The target is Mucin-1, from Actinomycetes.

Target sequence: MNKIPTLFLRDPDDRKRVLPEANPVCQWVLDGEGTPTRKYDGTCVMLDEDGTWWARREVRPGRTRPPGYQPVMTDEVTGKTVGWEPIGQSSYARYHAEALAGLGEQPRSGTYELIGPKINGNPEGVPGHELVAHAEAERLEVPRDLGGLRAWLLAHPQYEGIVWHHPDGRRAKLKHRDFA

Starting nanobody, numbered sequentially along the chain: QVQLQESGGGLVAAGGSLRLSCAASGNTFNIYAFGWYRQAPGKERELVASILFILIKHYADSVKGRFTISRDNAKNTVYLAMASLKPEDTAVYYCAASKGDPGFEFWGFFPPYDYWGQGTQVTVSS

Co-folded model of the target and the binder:
């Protein structure tokens, strides 16, 4: 399963909010396991082992897949597909090139968040386009209880949220908006 | 439910080659990722190689340039071609797989693997 679960259960009366009750699949976070990192609000791109860059691309049912499209998952209910397209044909191509030019070292293969002034209204508030490797995302020092996390996120409005990474591959997330 | 079956392990002299196979059966729709792990005696299980979306291949530093992961979607099979084998490659090798679901998020090389094989022994003699 590649969906990142939310650390606390959703409020059934207001799905934009969470309850002070752990999602059972995320209890390991409250038990002190896993590493918290900053969740960035941008768009996902990927560098493969052959040195080719790819951009995330959704394709709705009935739409023609773009050239060179590599599907990853099709939702059996909606028919929507998510996958990768070559970066050069993406609407993000220019901004990716700017961010890549700013890197001082050769990037490793992997997934990245592309952030900056032209990405999703610049929620990260940065002056230029940047690539943040998901493997090198900013590590955080945060509480492990709902009240502490709410206070922490409110004190750090620049942060969209937190992602916890377990060594065995499990992940959990919590967003500033979960406390709206 | 997915079953994974490894094959191709055995004893090989240092410098030799082996090719591991892992066949997936059962409900294999939307398997988006395979991984090869190994566990040597007295050590924790470690990732050796992974292949996501047929495109993203990742290797542990200790095997880069010697091991190659590949996937045949028509056969629901993942392979690990191992060359220039060393005694330190001796371990039980496990195949793992994950299926995609709605809300899939692209993050890193370590998906939570839901399905695991029984393992195959690789022994590299000096």
């Amino acid at each position: 399963m590649n969906k990142i679960p939310t650390l606390f259960l959703r409020d059934p009366d207001d799905r934009k909010r969470v309850l002070p009750e752990a999602n059972p699949v995320c209890q390991w976070v409250l038990d002190g396991e896993g590493t918290p990192t900053r969740k960035y609000d941008g768009t996902c791109v990927m560098l493969d082992e052959d040195g080719t860059w790819w951009a995330r691309r959704e394709v709705r049912p009935g739409r023609t897949r773009p050239p060179g499209y590599q599907p990853v998952m099709t939702d059996e209910v909606t028919g929507k597909t998510v996958g990768w397209e070559p970066i050069g044909q993406s609407s993000y191509a220019r901004y990716h090139a700017e961010a890549l030019a700013g890197l001082g070292e050769q990037p490793r293969s992997g997934t990245y968040e592309l952030i900056g002034p032209k990405i999703n209204g610049n929620p990260e508030g940065v002056p230029g386009h940047e690539l943040v490797a998901h493997a090198e995302a900013e590590r955080l020092e945060v509480p492990r209880d709902l009240g502490g996390l709410r206070a922490w996120l409110l004190a750090h409005p620049q942060y969209e949220g937190i992602v916890w990474h377990h060594p065995d591959g499990r992940r959990a997330k919590l967003k500033h908006r979960d406390f709206a | 439910q997915v079953q994974l079956q490894e094959s191709g392990g055995g004893l090989v002299a240092a410098g030799g080659s082996l090719r591991l196979s892992c066949a997936a059966s059962g409900n294999t729709f939307n398997i988006y990722a395979f991984g090869w792990y190994r566990q040597a005696p007295g050590k924790e299980r470690e990732l050796v190689a992974s292949i996501l979306f047929i495109l993203i291949k990742h290797y542990a530093d200790s095997v880069k340039g010697r091991f190659t992961i590949s996937r045949d979607n028509a056969k629901n099979t993942v392979y690990l071609a191992m060359a220039s084998l060393k005694p330190e490659d001796t371990a039980v090798y496990y195949c793992a797989a994950s299926k995609g679901d709605p809300g899939f998020e692209f993050w890193g090389f370590f998906p939570p693997y839901d399905y695991w094989g029984q393992g195959t022994q690789v022994t590299v003699s000096s």

Every structure and every statement about binding here comes from prediction, and none from measurement.

## Design 1: W107Y+F110R

The predicted effect of W107Y+F110R on binding is favorable. In the binder's CDR3, Trp107 lies against target Ile4, His134, Val163, His165 and Arg171. The smaller tyrosine keeps Ile4 and both histidines, and makes a backbone hydrogen bond with Arg171. Binder Phe110 only grazes target Gly169, whereas Arg110 also forms a backbone hydrogen bond with Arg171. Elsewhere, binder Lys99 and Asp101 gain hydrogen bonds to target Asn2.

The added polar contacts may explain the gain, though neither substitution can be credited alone. Both are carried forward in what becomes the working design.

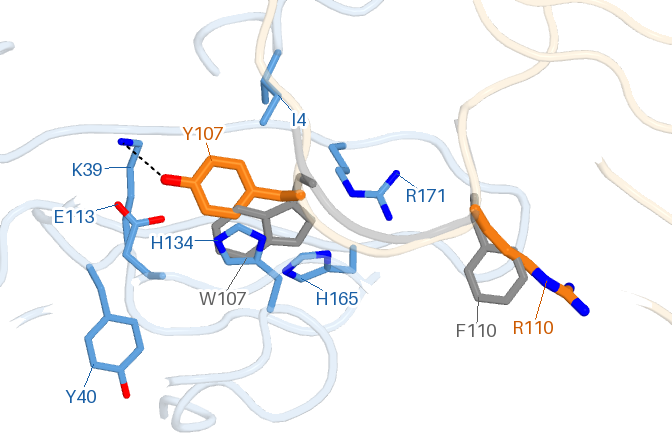
W107Y+F110R, with old side chains in gray, new ones in orange, and target residues including Ile4, His134, His165 and Arg171 in blue. In every panel, a dashed line is a polar contact in that particular model; a bond that most other predictions lack is treated as absent in the text.

## Design 2: D101G+D114S

Should D101G+D114S be made, recognition of the target is expected to deteriorate sharply. Binder Asp101 hydrogen-bonds to the backbone of target Met1 and Asn2, and binder Asp114 rests against Met1. The variant cannot be placed reliably on the target. Carboxylates are good acceptors for backbone NH groups, so removing both may release the start of the target chain. The pair is dropped.

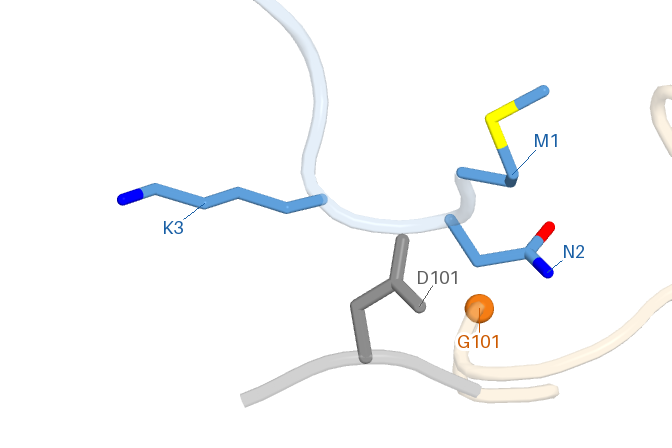
D101G laid onto the earlier pose, beside target Met1, Asn2 and Lys3.

## Design 3: L55I+R110Y

The computed verdict on L55I+R110Y is strongly detrimental. Leu55, in the binder's CDR2, sits against target Met46, Trp54 and Gln70, and binder Arg110 supplies a backbone hydrogen bond with target Arg171. No dependable binding mode emerges for the variant. Isoleucine stays hydrophobic but branches nearer the backbone, while tyrosine replaces a flexible, charged side chain with a rigid ring. Either could be responsible, and neither is kept.

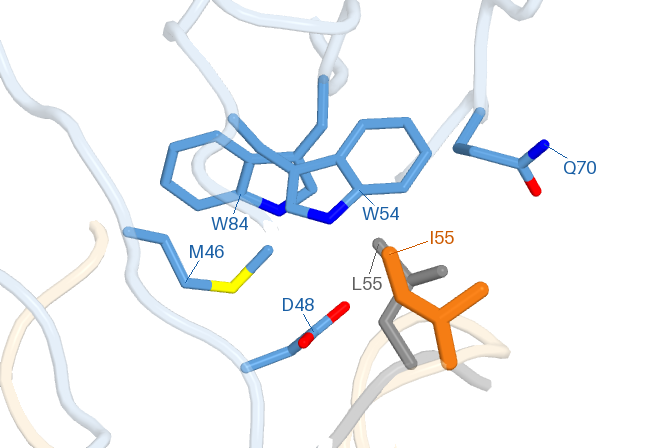
L55I among target Met46, Trp54, Gln70 and Trp84.

## Design 4: N30Q+D101I

In the N30Q+D101I variant, the modelled bond with the target is much weaker than in the working design. Asn30, in the binder's CDR1, touches target Met73 and hydrogen-bonds to the backbone of Thr74. Glutamine carries the same amide one carbon farther out and may overshoot. At binder position 101, isoleucine's side chain cannot reproduce the hydrogen bonds to target Met1 and Asn2. The variant's placement is uncertain, and the working design stays.

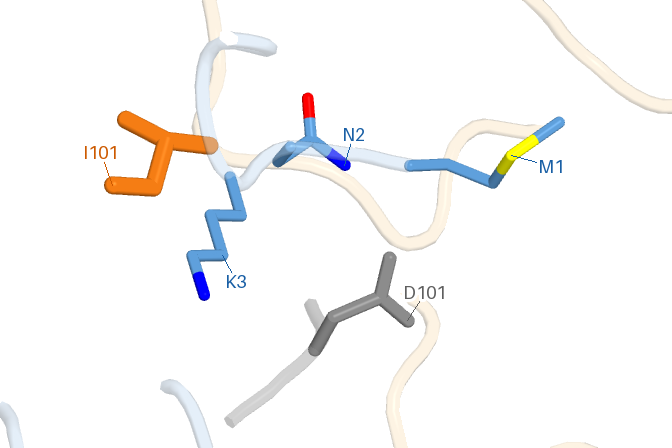
D101I superposed on the earlier pose, with target Met1, Asn2 and Lys3.

## Design 5: D114E

The predicted outcome of D114E for engagement of the target is a large loss. Binder Asp114 touches target Met1, and with glutamate no trustworthy complex is found. The charge is unchanged, so side-chain length or its effect on the base of CDR3 may matter. One modest contact does not explain so large a drop. Asp114 is retained.

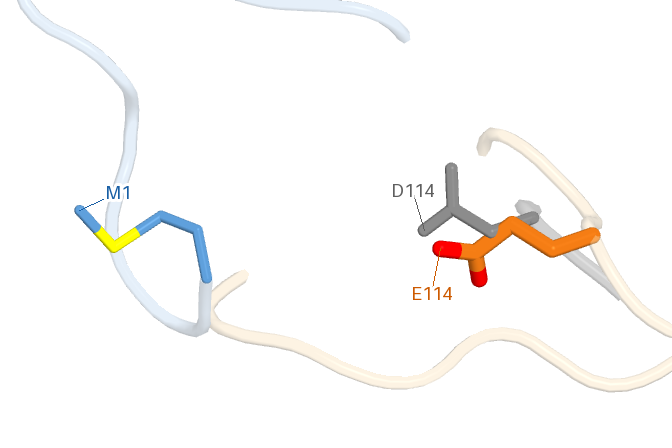
D114E next to target Met1.

## Design 6: G100N

Benchmarked against the working design, G100N ranks far lower for predicted binding. Binder Gly100 only brushes target Asn2 and Met73, yet asparagine here leaves the complex without a reliable arrangement. Glycine needs little room and allows backbone angles that most residues disfavor, so its value probably lies in shaping CDR3. It stays.

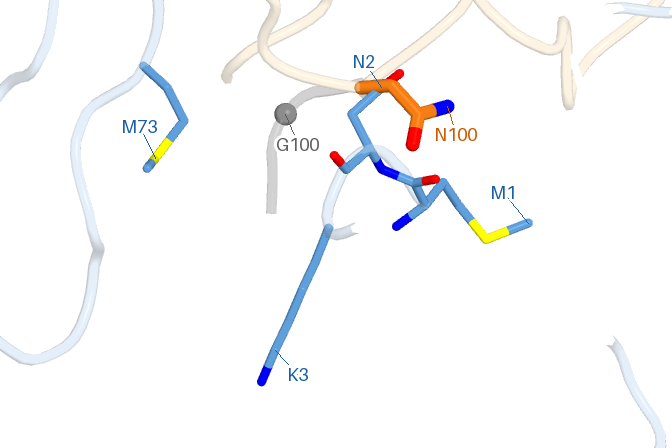
G100N laid onto the earlier pose, near target Met1, Asn2, Lys3 and Met73.

## Design 7: D101I+P102L

The computed effect of D101I+P102L on binding is highly unfavorable. The pair removes the binder carboxylate that holds target Met1 and Asn2, along with the proline resting on target Asp75. The variant has no well-defined position on the target. Hydrophobic side chains seem a poor match for these polar partners, and losing proline may also loosen the loop. Both substitutions are discarded.

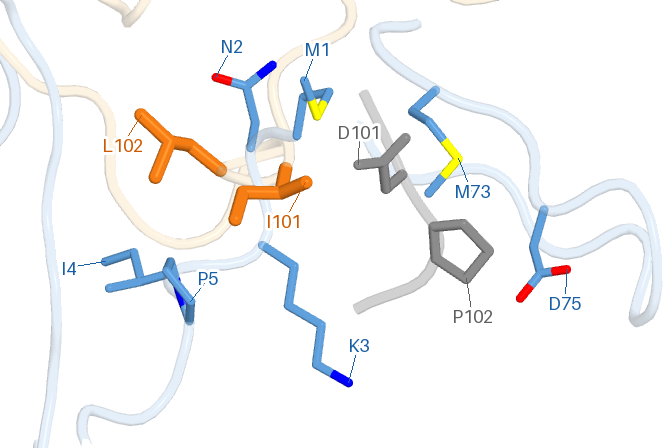
D101I+P102L on the earlier pose, with target Met1, Asn2, Lys3, Met73 and Asp75.

## Design 8: N30T+R110L

With N30T+R110L, recognition of the target is predicted to deteriorate greatly, and the docking becomes uncertain. At binder position 30, threonine is shorter than asparagine and may not reach the backbone of target Thr74. At binder position 110, leucine puts a nonpolar group where arginine takes part in a backbone hydrogen bond with target Arg171. The two effects cannot be separated, and the pair is set aside.

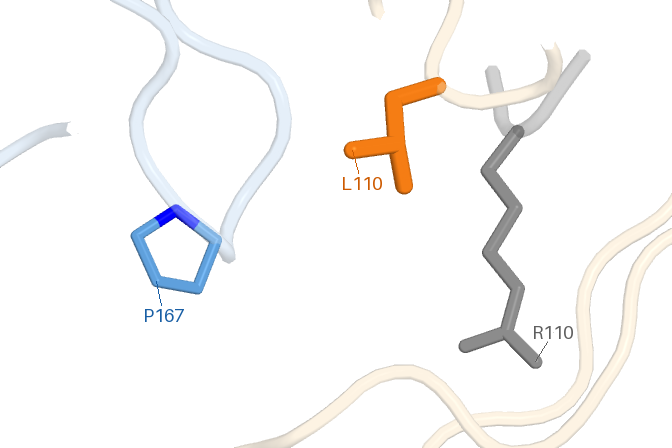
R110L beside target Pro167.

## Design 9: P102R+F106I

P102R+F106I is computed to be severely detrimental. In the working design, binder Pro102 meets target Asp75, while binder Phe106 makes only glancing contact with target Thr111 and His134. Arginine could in principle pair with Asp75, but no credible complex forms. The few contacts at stake do little to explain this, and a change in CDR3 shape is one possibility. Neither substitution is kept.

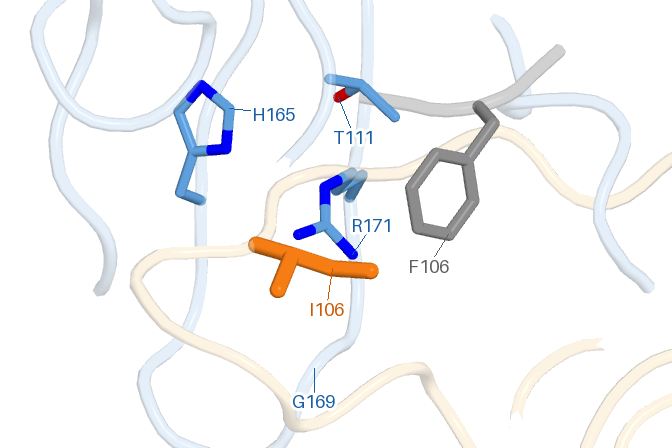
F106I superposed on the earlier pose, near target Thr111, His165, Gly169 and Arg171.

## Design 10: G100R+Y107N

The G100R+Y107N variant is predicted to hold the target far more weakly than the working design does, with no settled pose. Asparagine at binder position 107 lacks the ring that covers target Ile4, His134 and His165. Arginine adds bulk at binder position 100, where design 6 already suggests a need for glycine. That substitution might account for the loss alone, so little is learned about position 107. The working design stays.

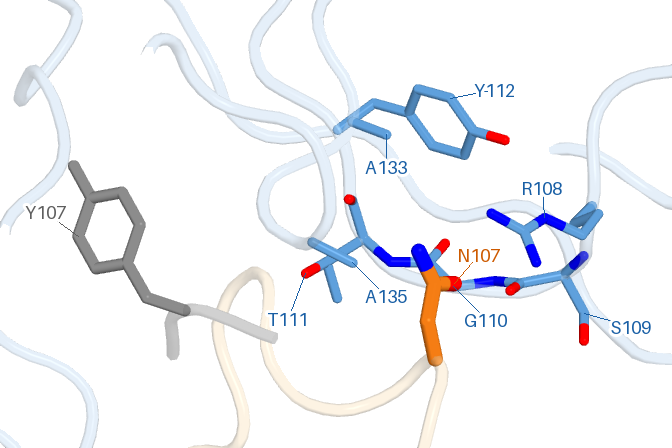
Y107N laid onto the earlier pose, with target Ser109, Gly110, Thr111 and Ala135.

## Design 11: I56L

For engagement of the target, I56L brings a large predicted improvement. Ile56, in the binder's CDR2, touches target Met46 and Asp48. Leucine keeps Met46 and reaches target Ser109 and Gly110 in place of Asp48. Next door, binder Lys57 gains a salt bridge with target Glu49, and in CDR3 Phe109 settles against target His134 and His165. Binder Tyr32 loses its hydrogen bond to target Asn2 and its packing against Val72, and binder Asp101 also loses its bond to Asn2.

Leucine is the same size as isoleucine but branches one carbon farther out, which seems to seat CDR2 better on this surface. This variant becomes the working design.

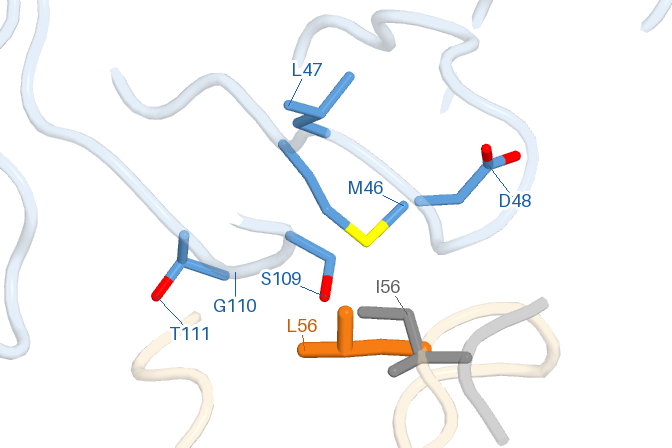
I56L among target Met46, Asp48, Ser109 and Gly110.

## Design 12: N30I+L56F

Set against the working design, N30I+L56F ranks much lower for modelled binding. Isoleucine at binder position 30 has no polar group to offer the backbone of target Thr74. Phenylalanine at binder position 56 may be too large for the space between target Met46, Ser109 and Gly110. With no reliable structure for the variant, either explanation remains open. The pair is dropped.

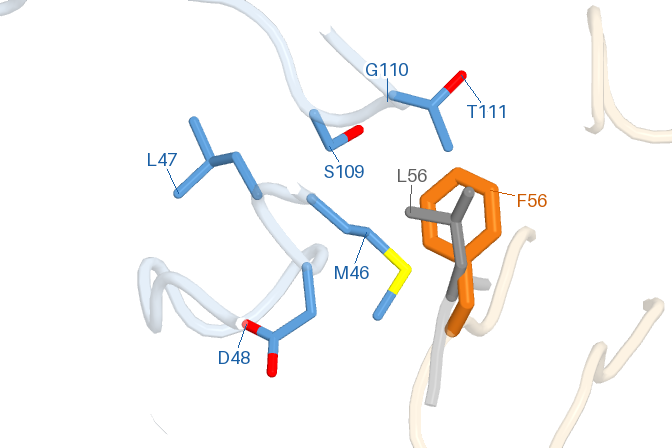
L56F near target Met46, Asp48, Ser109 and Gly110.

## Design 13: L56P

The predicted effect of L56P on binding is very unfavorable, and the binder no longer docks convincingly. Proline lacks leucine's reach toward target Met46, Ser109 and Gly110. It also removes a backbone NH and constrains CDR2, so lost packing and a distorted loop are both plausible causes. Binder Leu56 stays.

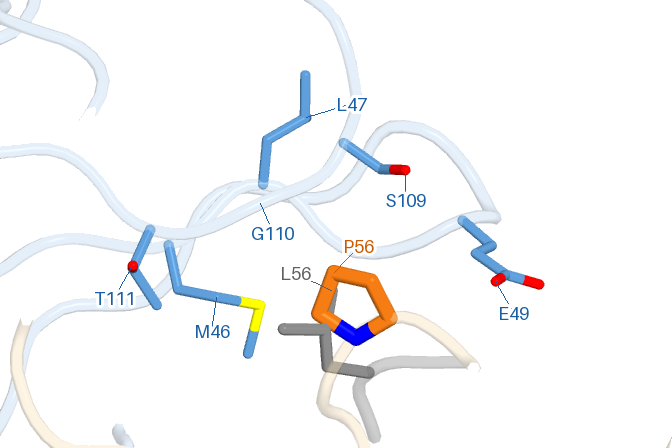
L56P with target Met46, Glu49, Ser109 and Gly110.

## Design 14: L56Q+P112T

Should L56Q+P112T be made, recognition of the target is expected to fall steeply. Glutamine brings a polar amide to the place where binder Leu56 lies against target Met46. Threonine replaces binder Pro112, which rests on target Gly169 and probably stiffens the end of CDR3. The resulting pose is too uncertain to show which matters more, and neither is carried forward.

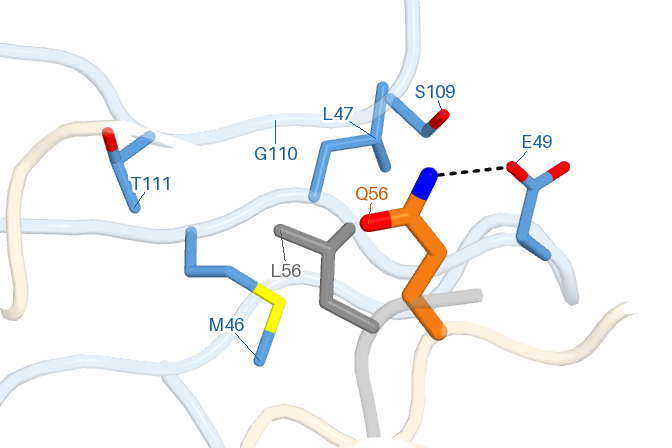
L56Q beside target Met46, Glu49, Ser109 and Gly110.

## Design 15: P102I+F106Y

The computed verdict on P102I+F106Y is heavily detrimental. In the current working design, binder Phe106 fills a largely hydrophobic patch formed by target Arg56, Val72, Val82, Gly83 and Trp84. Tyr106 leaves it and makes a backbone hydrogen bond with target His134, while binder Ile102 contacts target Met73 and Val82 in place of Asp75.

Binder Phe104 moves from target Met73 to Arg56 and Trp84, and binder Phe53 gains target Met46. Binder Gly108 loses its hydrogen bond with target Thr111, and binder Phe109 loses target His134. Tyrosine's hydroxyl may suit the patch poorly, but the proline substitution could also drive the rearrangement. The pair is not kept.

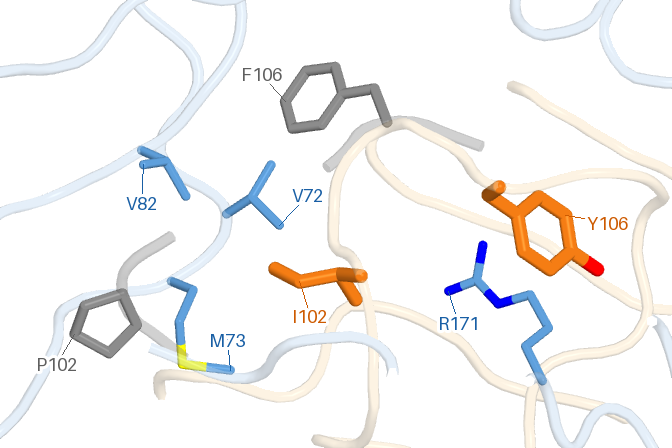
P102I+F106Y with the old binder laid onto the new pose, near target Val72, Met73, Val82 and Arg171.

## Design 16: F106P

In the F106P variant, the predicted bond with the target is far weaker than in the working design. Binder Pro106 touches only target Thr111, giving up the whole patch around Val72 and Trp84, and the pose shifts. Binder Phe104 trades target Met73 for Arg56, and binder Pro102 trades target Asp75 for a backbone hydrogen bond with Arg171. Binder Asp101 picks up target Met73, but the hydrogen bond between binder Gly108 and target Thr111 is lost.

These new contacts apparently cannot make up for removing the ring and constraining the loop. Phe106 is retained.

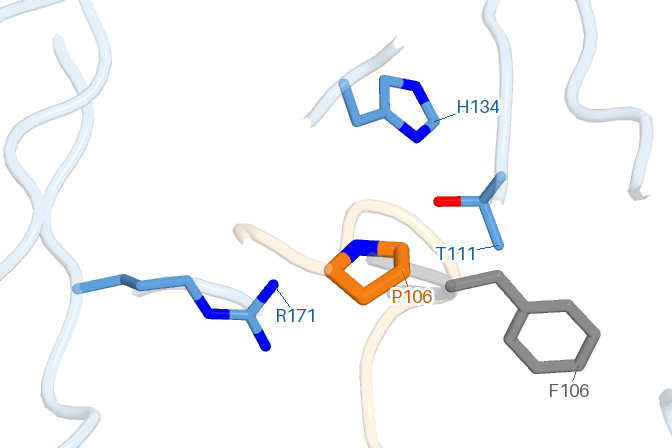
F106P with the old binder laid onto the new pose, beside target Thr111, His134 and Arg171.

## Design 17: L56D+F104Y

The modelled outcome of L56D+F104Y is a major loss of engagement, with no dependable placement. Aspartate at binder position 56 brings a negative charge to target Met46, close to the acidic Asp48 and Glu49, which is likely to be costly. Tyrosine adds a hydroxyl to binder Phe104, which lies against target Met73, but its own effect is unknown. The working design stays.

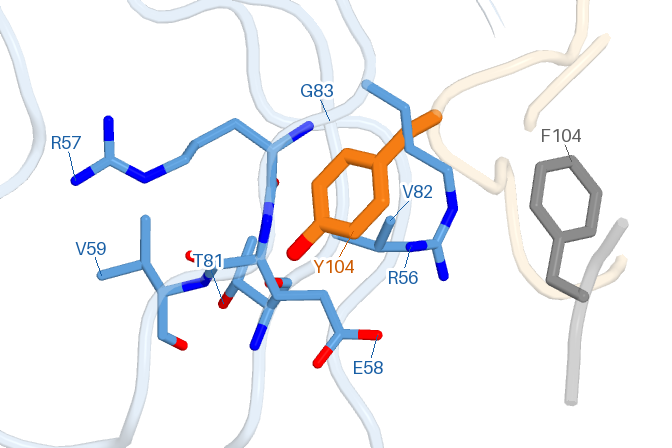
F104Y superposed on the earlier pose, near target Arg56, Val82 and Gly83.

## Design 18: Y32W+L55I

Benchmarked against the working design, Y32W+L55I ranks higher for predicted binding. Tyr32, in the binder's CDR1, only skims target Asn2 and Val72. The larger tryptophan lies against target Arg171, a side chain well suited to an aromatic face. Binder Ile55 keeps the same target partners as leucine: Met46, Trp54, Gln70 and Trp84.

The pose shifts. Binder Phe53 gains target Thr111, and binder Phe104 exchanges target Met73 for Cys44. Binder Pro102 leaves target Asp75 and makes a backbone hydrogen bond with Arg171, while binder Glu105 loses target Ile4. Trp32 has the more obvious new contact, but the pair does not isolate it. L55I also appears in design 3, so its effect depends on context or that loss comes from R110Y. Both substitutions are kept.

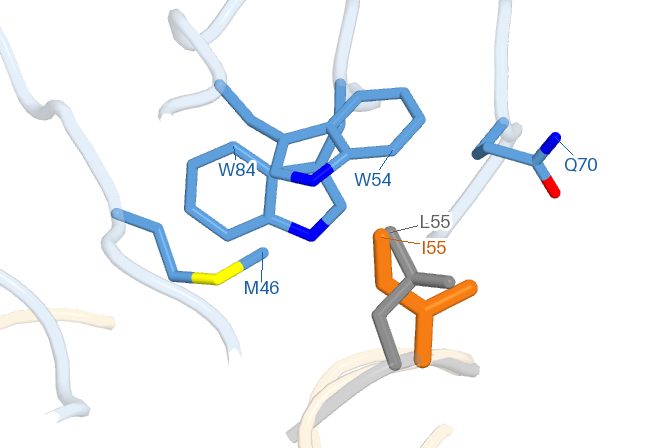
L55I against target Met46, Trp54, Gln70 and Trp84.

## What the target wants

Design 18 is the best overall, carrying Y32W+L55I+I56L+W107Y+F110R. It is predicted to bind far better than the starting nanobody, through a confidently modelled interface.

Final sequence: QVQLQESGGGLVAAGGSLRLSCAASGNTFNIWAFGWYRQAPGKERELVASILFIILKHYADSVKGRFTISRDNAKNTVYLAMASLKPEDTAVYYCAASKGDPGFEFYGFRPPYDYWGQGTQVTVSS

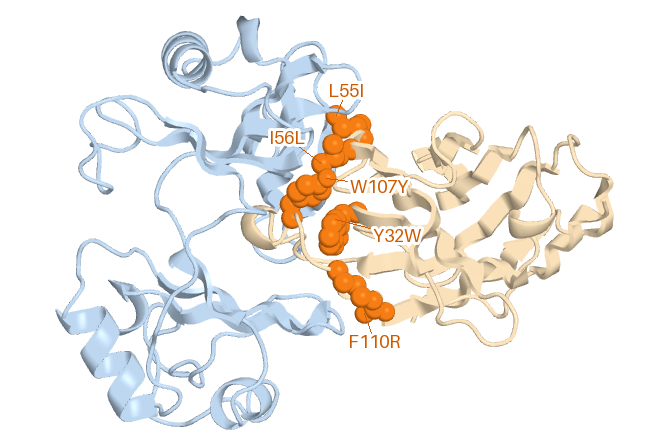
The final complex, with the target in pale blue, the binder in pale orange and side chains that differ from the start as orange spheres.

The predictions favor medium-sized aliphatic side chains in CDR2 around target Met46. Leucine at binder position 56 is the clearest single gain, with isoleucine or leucine at 55. Beside them, binder Phe53 covers target Val72, Trp84 and Thr111, and binder Lys57 meets target Glu49.

They also favor aromatic rings on two further patches. In the final pose, binder Phe104 covers target Cys44, Arg56, Val72, Val82 and Trp84, largely the site Phe106 holds earlier. Phe106 now covers target Ile4, Val163, His165 and Arg171, much as Trp107 does at the start, and binder Trp32 also leans on Arg171. Binder Tyr107 lies on target Gly110 and Thr111.

Polar anchors complete the modelled interface. Binder Asn30 and Arg110 hydrogen-bond to the backbone of target Thr74 and Asp168 respectively, binder Asp101 pairs backbone to backbone with target Asn2, and binder Glu105 forms a salt bridge with target Lys39.

The predictions argue against proline at binder positions 56 and 106, a side chain in place of Gly100, and lengthening Asp114 to glutamate. Replacing Asn30, Asp101, Pro102 or Arg110, or putting an aromatic, polar or acidic residue at 56, also looks risky, although that evidence comes only from paired substitutions.